Mutational analysis of a nanobody designed against an abortive infection protein-like domain

The starting design was a 125-residue nanobody (VHH), modelled with its binding loops over a proline-rich loop and neighbouring helices of the target, an abortive infection protein-like C-terminal domain-containing protein from Micrococcales. All structures and binding outcomes were computed, and none was measured.

Target sequence: MGNRCVGVLEALSAHVYDPAVHCPPGATVPPVDRTDIRIGAYIDQRLPGKSNEELRGLTKKASALSHKMKHSPKADRTTTGITADAVILLANILRRLEDG

Starting nanobody: QVQLVESGGGLVQAGGSLRLSCAASGRTDSIRLMGWFRQAPGKEREFVAAINWRSGYTYYADSVKGRFTISRDNAKNTVYLQMNSLKPEDTAVYYCAARGGPKPGTSTDEYYDYWGQGTQVTVSS

Structure prediction before any mutation:
Amino acid sequence: MGNRCVGVLEALSAHVYDPAVHCPPGATVPPVDRTDIRIGAYIDQRLPGKSNEELRGLTKKASALSHKMKHSPKADRTTTGITADAVILLANILRRLEDG
Amino acid sequence: QVQLVESGGGLVQAGGSLRLSCAASGRTDSIRLMGWFRQAPGKEREFVAAINWRSGYTYYADSVKGRFTISRDNAKNTVYLQMNSLKPEDTAVYYCAARGGPKPGTSTDEYYDYWGQGTQVTVSS
């Protein structure tokens, strides 16, 4: 996972995450590099209920895969390409939720 | 629609341990996060710990980090607070709280939908 993918994930997280909404009051806000936790909290709030189960799950798995791979620099070419696609999918999903 | 019942409080000597439990009943399928707060006499209620119900991600106040552990048992709809290395400063009424639905909120009362009645923890020196 290249440096640009890490920057994209942190930028996406910073754009959608609001501590006042997504962090329990009195708790320490998750670190900026825990984009999986921050994006996951946004998704839990934005896509509530059983009717959103599949979309919420897809989005969280894309976020989790992207987070995992930024800590795995020895991933093979196929996995790296799929992870890049997952980052793009995540960005598109978040953009559409924001427009809605 | 959700009821929270705390248990496990009591008197313990400094350096000792207690385990608090908070059992949720009612419409528990909506619970998204559960946590613990405490209030000592003459002080404002303060955050202690919370756990995200689905992800298991945990939050701790700095004053308890390393000494307290929050955990959950989803099958029993129960959250636990293991309190180790207790200090007299930990003396308080401990309250369980739960967030059920999505809503914006900047205060504890706006964020948490359900509260228990509290259980007393007293740590003697």

Residues were numbered sequentially along each chain, without an antibody numbering scheme. Binder Leu33 (CDR1), Phe47 (framework), Tyr59 (CDR2) and Tyr111 (CDR3) lay along the target loop running from Cys23 to Pro30. Binder Tyr57 met target Pro30 and Ile37, binder Pro102 met Gln45 and Pro48, and binder Thr106 met Ala20. Binder Arg32 hydrogen-bonded to the backbone of target Asp44, while binder Arg54 sat near the like-charged target Arg56. Each round mutated the best design so far, termed the incumbent.

In round 1, the Y57I/S107Y variant was predicted to bind worse than the starting design. It removed the binder ring that had covered target Pro30 and Ile37, and added one where binder Ser107 had only grazed Pro25. Isoleucine may have been a poor substitute for a flat aromatic face, but no reliable pose was obtained to separate the two effects.

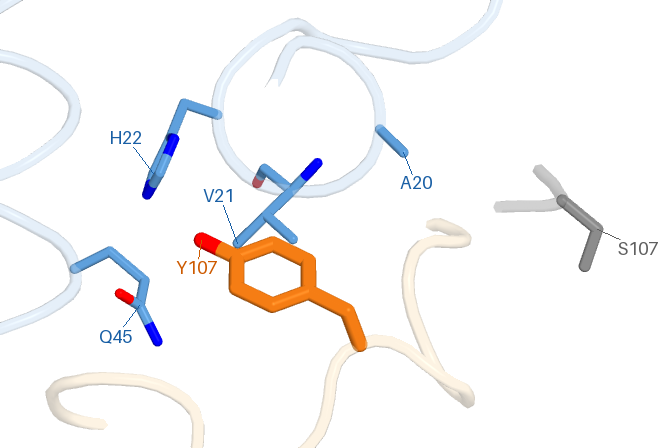
S107Y laid onto the earlier pose near target Ala20, Val21, His22 and Gln45, with the old side chain gray, the new one orange and target residues blue, as in all close-ups. The close-ups each come from a single predicted structure, whose polar contacts are dashed; some don't hold up in repeat predictions, and the text doesn't count them.

Carrying Y59F/Y111R in round 2, the binder was expected to attach less firmly. Both tyrosines had lain against target Cys23 and Pro24, with Tyr59 also reaching Ala27 and Pro30, and Tyr111 reaching Pro25. The variant could not be placed with confidence. Aromatic rings stack well on proline, so losing the ring at 111 was a plausible cause, although the missing hydroxyl at 59 could also have mattered.

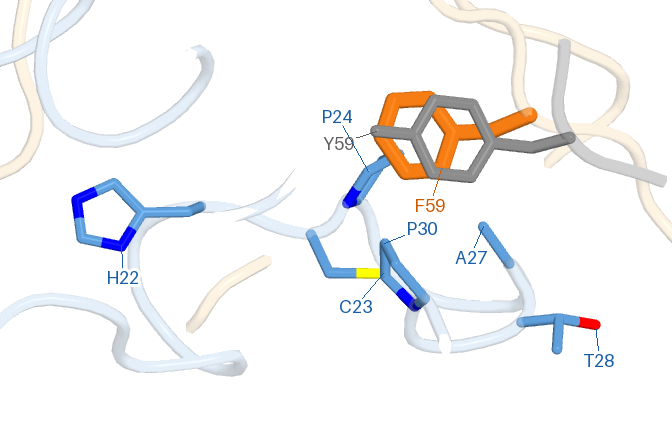
Y59F beside target Cys23, Pro24, Ala27 and Pro30.

In round 3, the binder carrying R32H/K103R was computed to bind far more favorably, and it became the incumbent. Binder His32 gave up the arginine's backbone hydrogen bond to target Asp44 and its contact with Pro48, resting instead against Asp44 and Gln45. Elsewhere, binder Ala50 gained contact with target Pro24, while binder Asn52 hydrogen-bonded to Asp44 and binder Arg54 packed against it. The compact histidine may have let CDR2 settle against this helix. Position 103 in CDR3 made no steady contact before or after, but an indirect contribution could not be excluded.

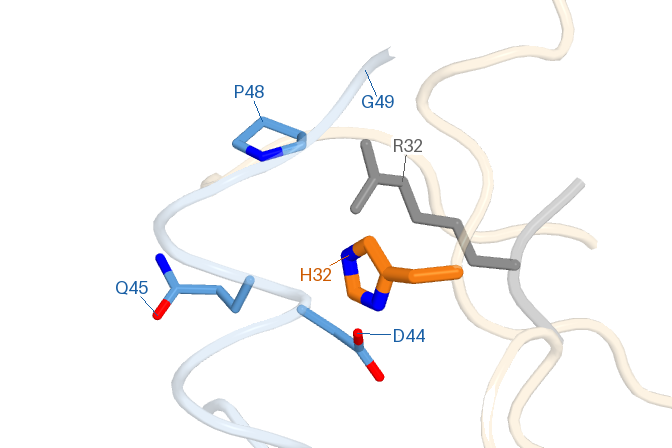
R32H beside target Asp44, Gln45, Pro48 and Gly49.

Adding R99G/Y111E in round 4 made predicted binding much weaker. In the incumbent, binder Tyr111 hydrogen-bonded to the backbone of target Val21 and covered Val21, Cys23, Pro24 and Pro25, whereas binder Arg99 only brushed Val21 and Gln45. No dependable pose emerged. Glutamate probably suited this nonpolar patch poorly, and glycine may have loosened CDR3.

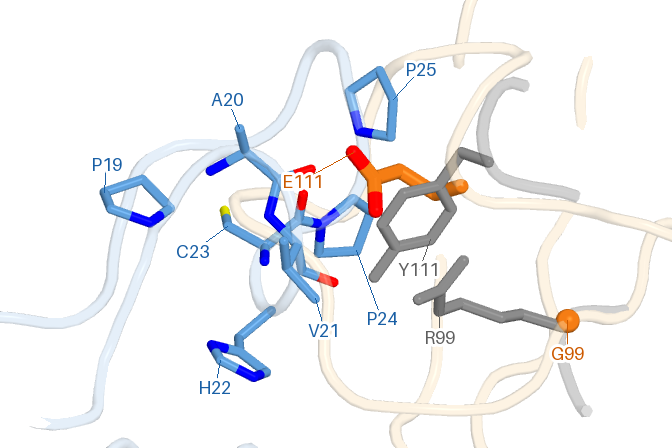
R99G/Y111E laid onto the earlier pose, with target residues Pro19 to Pro25.

The calculation for N52R/G105W in round 5 suggested a large loss of binding. Binder Asn52 had hydrogen-bonded to target Asp44, and binder Gly105 had lightly touched Ala20 and Val21. Although arginine can pair with aspartate, the variant found no convincing placement, perhaps because one or both larger side chains lacked room.

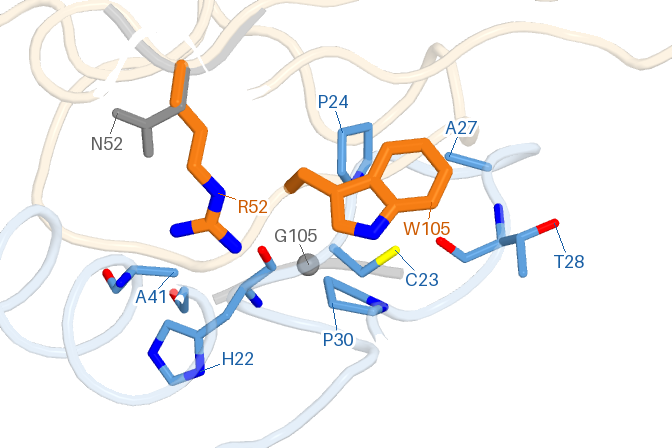
N52R/G105W laid onto the earlier pose, with target residues including His22, Pro24, Pro30, Ile37 and Ala41.

In round 6, P102R/T106V amounted to a large downgrade in predicted binding. Both CDR3 residues had made only marginal contact in the incumbent, Pro102 with target Gln45 and Thr106 with target Ala20 and Pro25. These contacts did not explain the loss, and the new pose was uncertain. Proline may have been helping to hold the loop's shape.

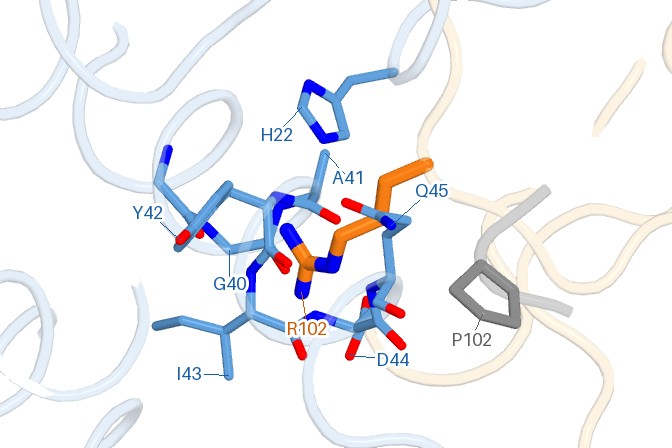
P102R laid onto the earlier pose, with target His22 and Ile39 to Gln45.

In round 7, the A50I/T106L variant was predicted to bind far worse. Binder Ala50 had rested on target Pro24, while binder Thr106 lay at the edge of the interface. A branched isoleucine may have crowded the proline where a methyl group had fitted, but the complex was too uncertain to confirm this or to exclude an effect of the leucine.

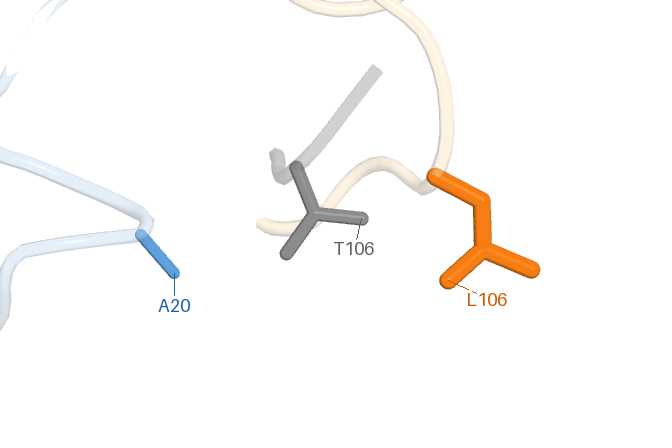
T106L laid onto the earlier pose near target Ala20.

Carrying D29Y/G105F in round 8, the binder was expected to attach much less firmly. Asp29 in CDR1 had touched target Gly49 and hydrogen-bonded to the backbone of Lys50, and binder Gly105 had skimmed Ala20 and Val21. The variant had no well-defined pose. Loss of the aspartate's hydrogen bond, added bulk at 105, or both could have been responsible.

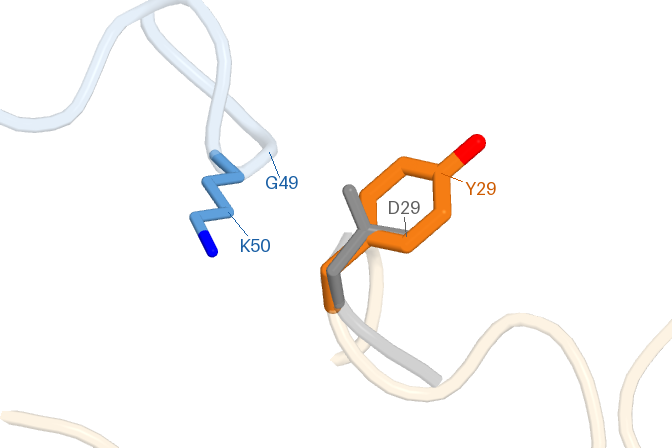
D29Y laid onto the earlier pose near target Gly49 and Lys50.

In round 9, the binder carrying G101V/T106D was computed to bind comparably to the incumbent, which was retained. Binder position 101 made no steady contact in either form, and Asp106 lost the threonine's faint contact with target Ala20 and Pro25. Hydrogen bonding to target Asp44 passed from binder Asn52 to Ser55, while binder Tyr57 and Tyr111 lost contact with target Pro30 and Cys23, respectively. This tolerance suggested that Thr106 was dispensable, casting more suspicion on P102R and A50I in the earlier pairs.

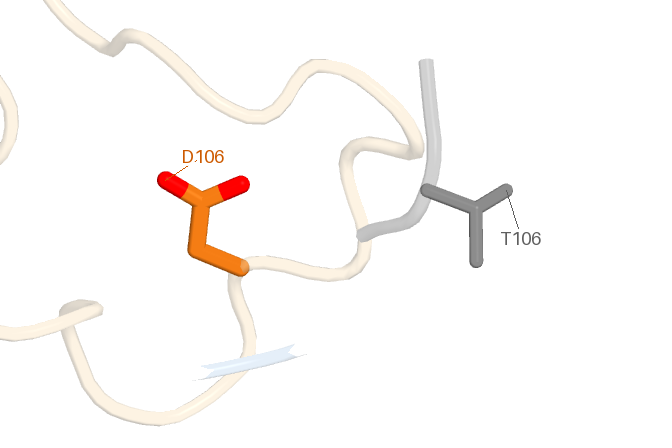
T106D with the old binder laid onto the new pose and no target residue close enough to be drawn.

Adding Y59K/Y112V in round 10 made predicted binding much weaker. Binder Tyr59 had spanned target Pro24, Ala27 and Pro30, and binder Tyr112 had grazed Pro24 and Pro25. No trustworthy pose was found. A flexible, charged lysine probably could not replace the ring on this surface, though the smaller residue at 112 may also have unsettled CDR3.

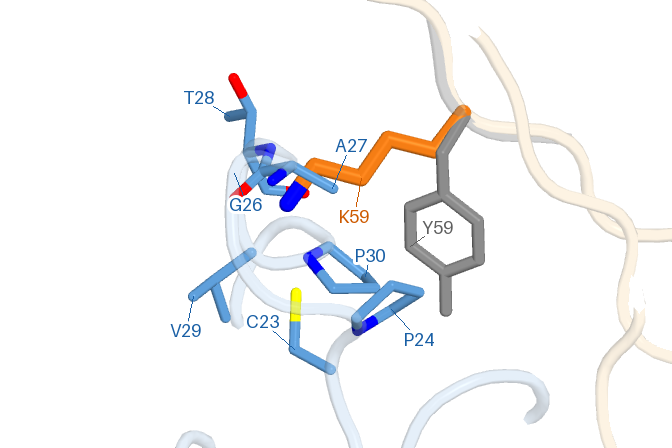
Y59K laid onto the earlier pose, with target residues including Pro24, Ala27 and Pro30.

The calculation for G101R/G105F in round 11 pointed to a large loss of binding. Binder Arg101, like the glycine, made no steady contact, while Phe105 turned a light touch on target Val21 into packing. However, binder His32, Ala50 and Arg54 lost their packing against target Gln45, Pro24 and Asp44, respectively. The local gain appeared to come at the price of poorer seating overall.

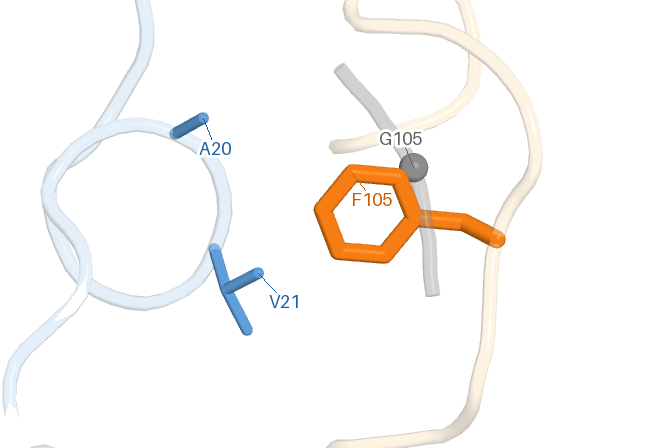
G105F near target Ala20 and Val21, with the old binder laid onto the new pose.

In round 12, L33M/T108L amounted to an upgrade in predicted binding, and both mutations were carried forward. Binder Met33 lay against target Pro24 as leucine had, and position 108 in CDR3 still only grazed Pro25. Binder Ser55 took over from Asn52 at target Asp44, bonding through both backbone and side chain, while binder Pro104 gained contact with Val21 and binder Tyr57 lost Pro30. The flexible methionine may have eased the fit, but the contacts did not clearly explain the gain, since the Ser55 switch had also occurred in round 9 without net benefit.

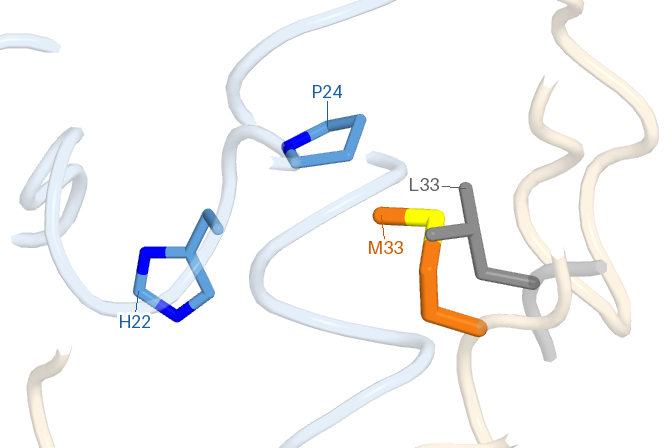
L33M beside target His22 and Pro24.

In round 13, the A50L/Y111F variant was predicted to bind far worse. Phenylalanine kept the ring of binder Tyr111 but lacked the hydroxyl for bonding to the backbone of target Val21, and leucine enlarged the binder residue facing target Pro24. With no reliable pose, the lost hydrogen bond and possible crowding could not be told apart.

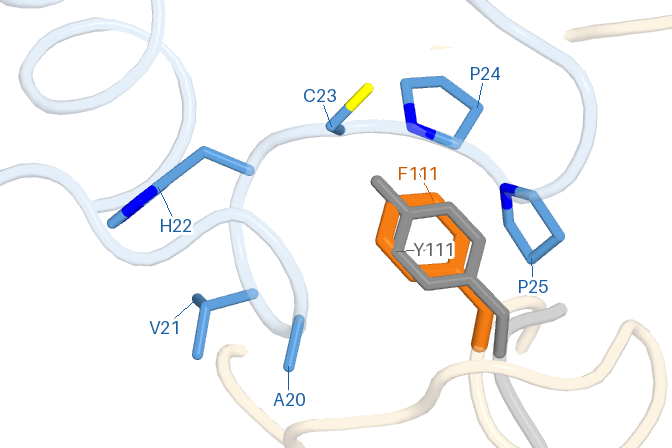
Y111F beside target residues Ala20 to Pro25.

Carrying Y59P/Y111R in round 14, the binder was expected to attach much less firmly. The mutations removed both tyrosines that had shared target Pro24 and together reached from Val21 to Pro30, and the binder's placement became uncertain. Loss of this aromatic cover was a likely cause, perhaps compounded by proline distorting the CDR2 backbone.

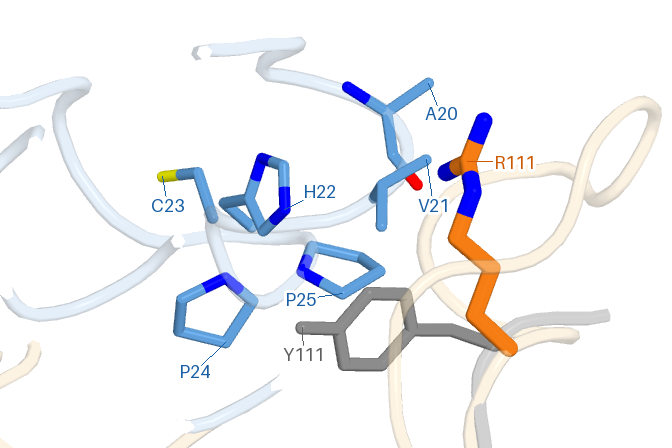
Y111R laid onto the earlier pose, with target residues Ala20 to Pro25.

In round 15, the binder carrying P102F/Y111E was computed to bind far less favorably than the incumbent. Binder Pro102 had only brushed target Val21 and Gln45, whereas Tyr111 had supplied broad packing and a hydrogen bond. The model gave no dependable pose. A charge facing the target's prolines was again a plausible liability, as was loss of the CDR3 proline.

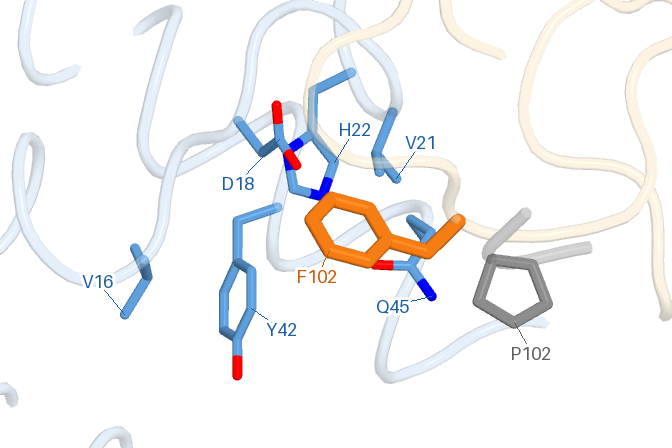
P102F laid onto the earlier pose, with target residues including Val21, His22, Tyr42 and Gln45.

Adding R54W/L108P in round 16 made predicted binding tighter, and the variant became the incumbent. Trp54 in CDR2 kept the backbone hydrogen bond to target Asp44 and the contacts with Asp44 and Arg56, and extended across Pro48, Gly49 and Lys50. It also removed a positive charge beside target Arg56, offering an aromatic face of the kind that suits cationic side chains. Binder Pro108 packed against target Pro25, which leucine had only grazed. Either mutation, or both, could have produced the gain.

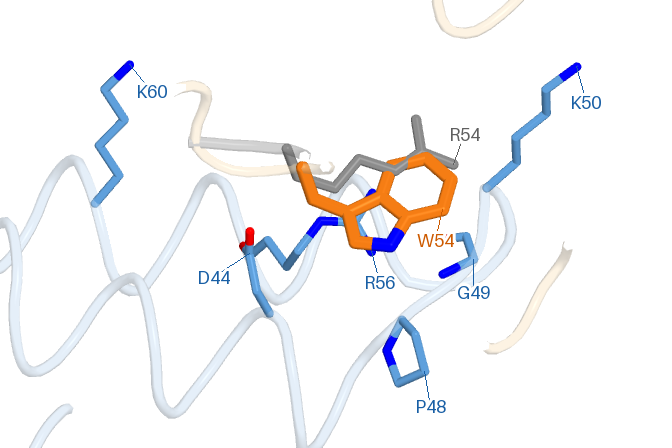
R54W beside target Asp44, Pro48, Gly49, Lys50, Arg56 and Lys60.

The calculation for A50M/P108S in round 17 suggested a loss of binding. Binder Met50 still touched target Pro24, but Ser108 made no steady contact, and binder Tyr112 packed against Pro25 instead. Loss of the proline's packing or extra bulk at 50 may have outweighed that new contact.

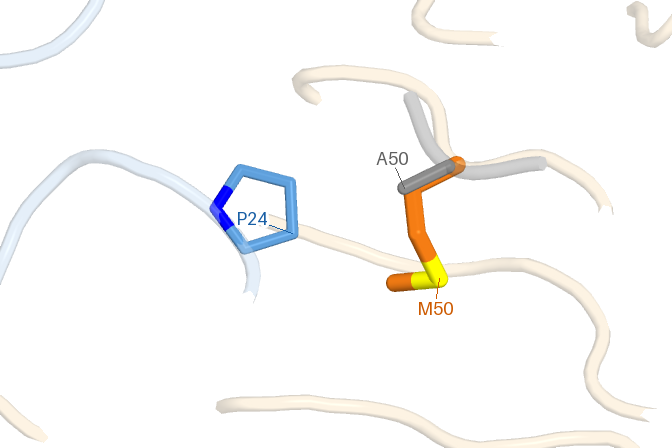
A50M beside target Pro24.

The best design overall was that of round 16, which differed from the start by R32H/L33M/R54W/K103R/T108P. It was predicted to bind far better than the starting nanobody, with a confidently modelled interface.

Final nanobody: QVQLVESGGGLVQAGGSLRLSCAASGRTDSIHMMGWFRQAPGKEREFVAAINWWSGYTYYADSVKGRFTISRDNAKNTVYLQMNSLKPEDTAVYYCAARGGPRPGTSPDEYYDYWGQGTQVTVSS

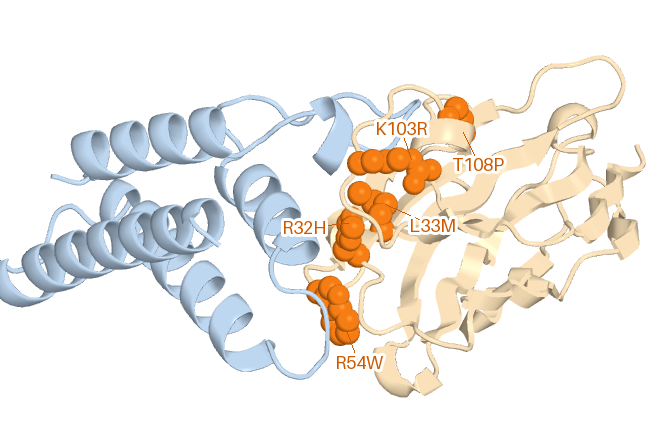
The final complex, with the target pale blue, the binder pale orange and the side chains that differ from the start shown as orange spheres.

Taken together, the predictions favored a binder that engaged two areas of the target. Along the largely nonpolar stretch from target Ala20 to Pro30, they favored binder tyrosines at 59 and 111, a small alanine at 50, methionine at 33 and proline at 108, supported by Phe47 and Pro104. Hydrogen bonds there went to the target backbone, from binder Arg99 and Tyr111 to Val21 and from binder Gly105 to Ala20. Around target Asp44, they favored a compact histidine at binder position 32, hydrogen bonds from the backbone of binder residues 53 to 55 and the Ser55 side chain, and an uncharged tryptophan at 54 spanning target Pro48 to Lys50 and Arg56. Binder Asp29 added a backbone hydrogen bond to target Gly49.

Because mutations always came in pairs, these preferences remained inferences. Some change was tolerated at binder positions 101, 103 and 106, but the predictions disfavored every variant that replaced Tyr59 or Tyr111, enlarged Ala50 or Gly105, or removed Pro102.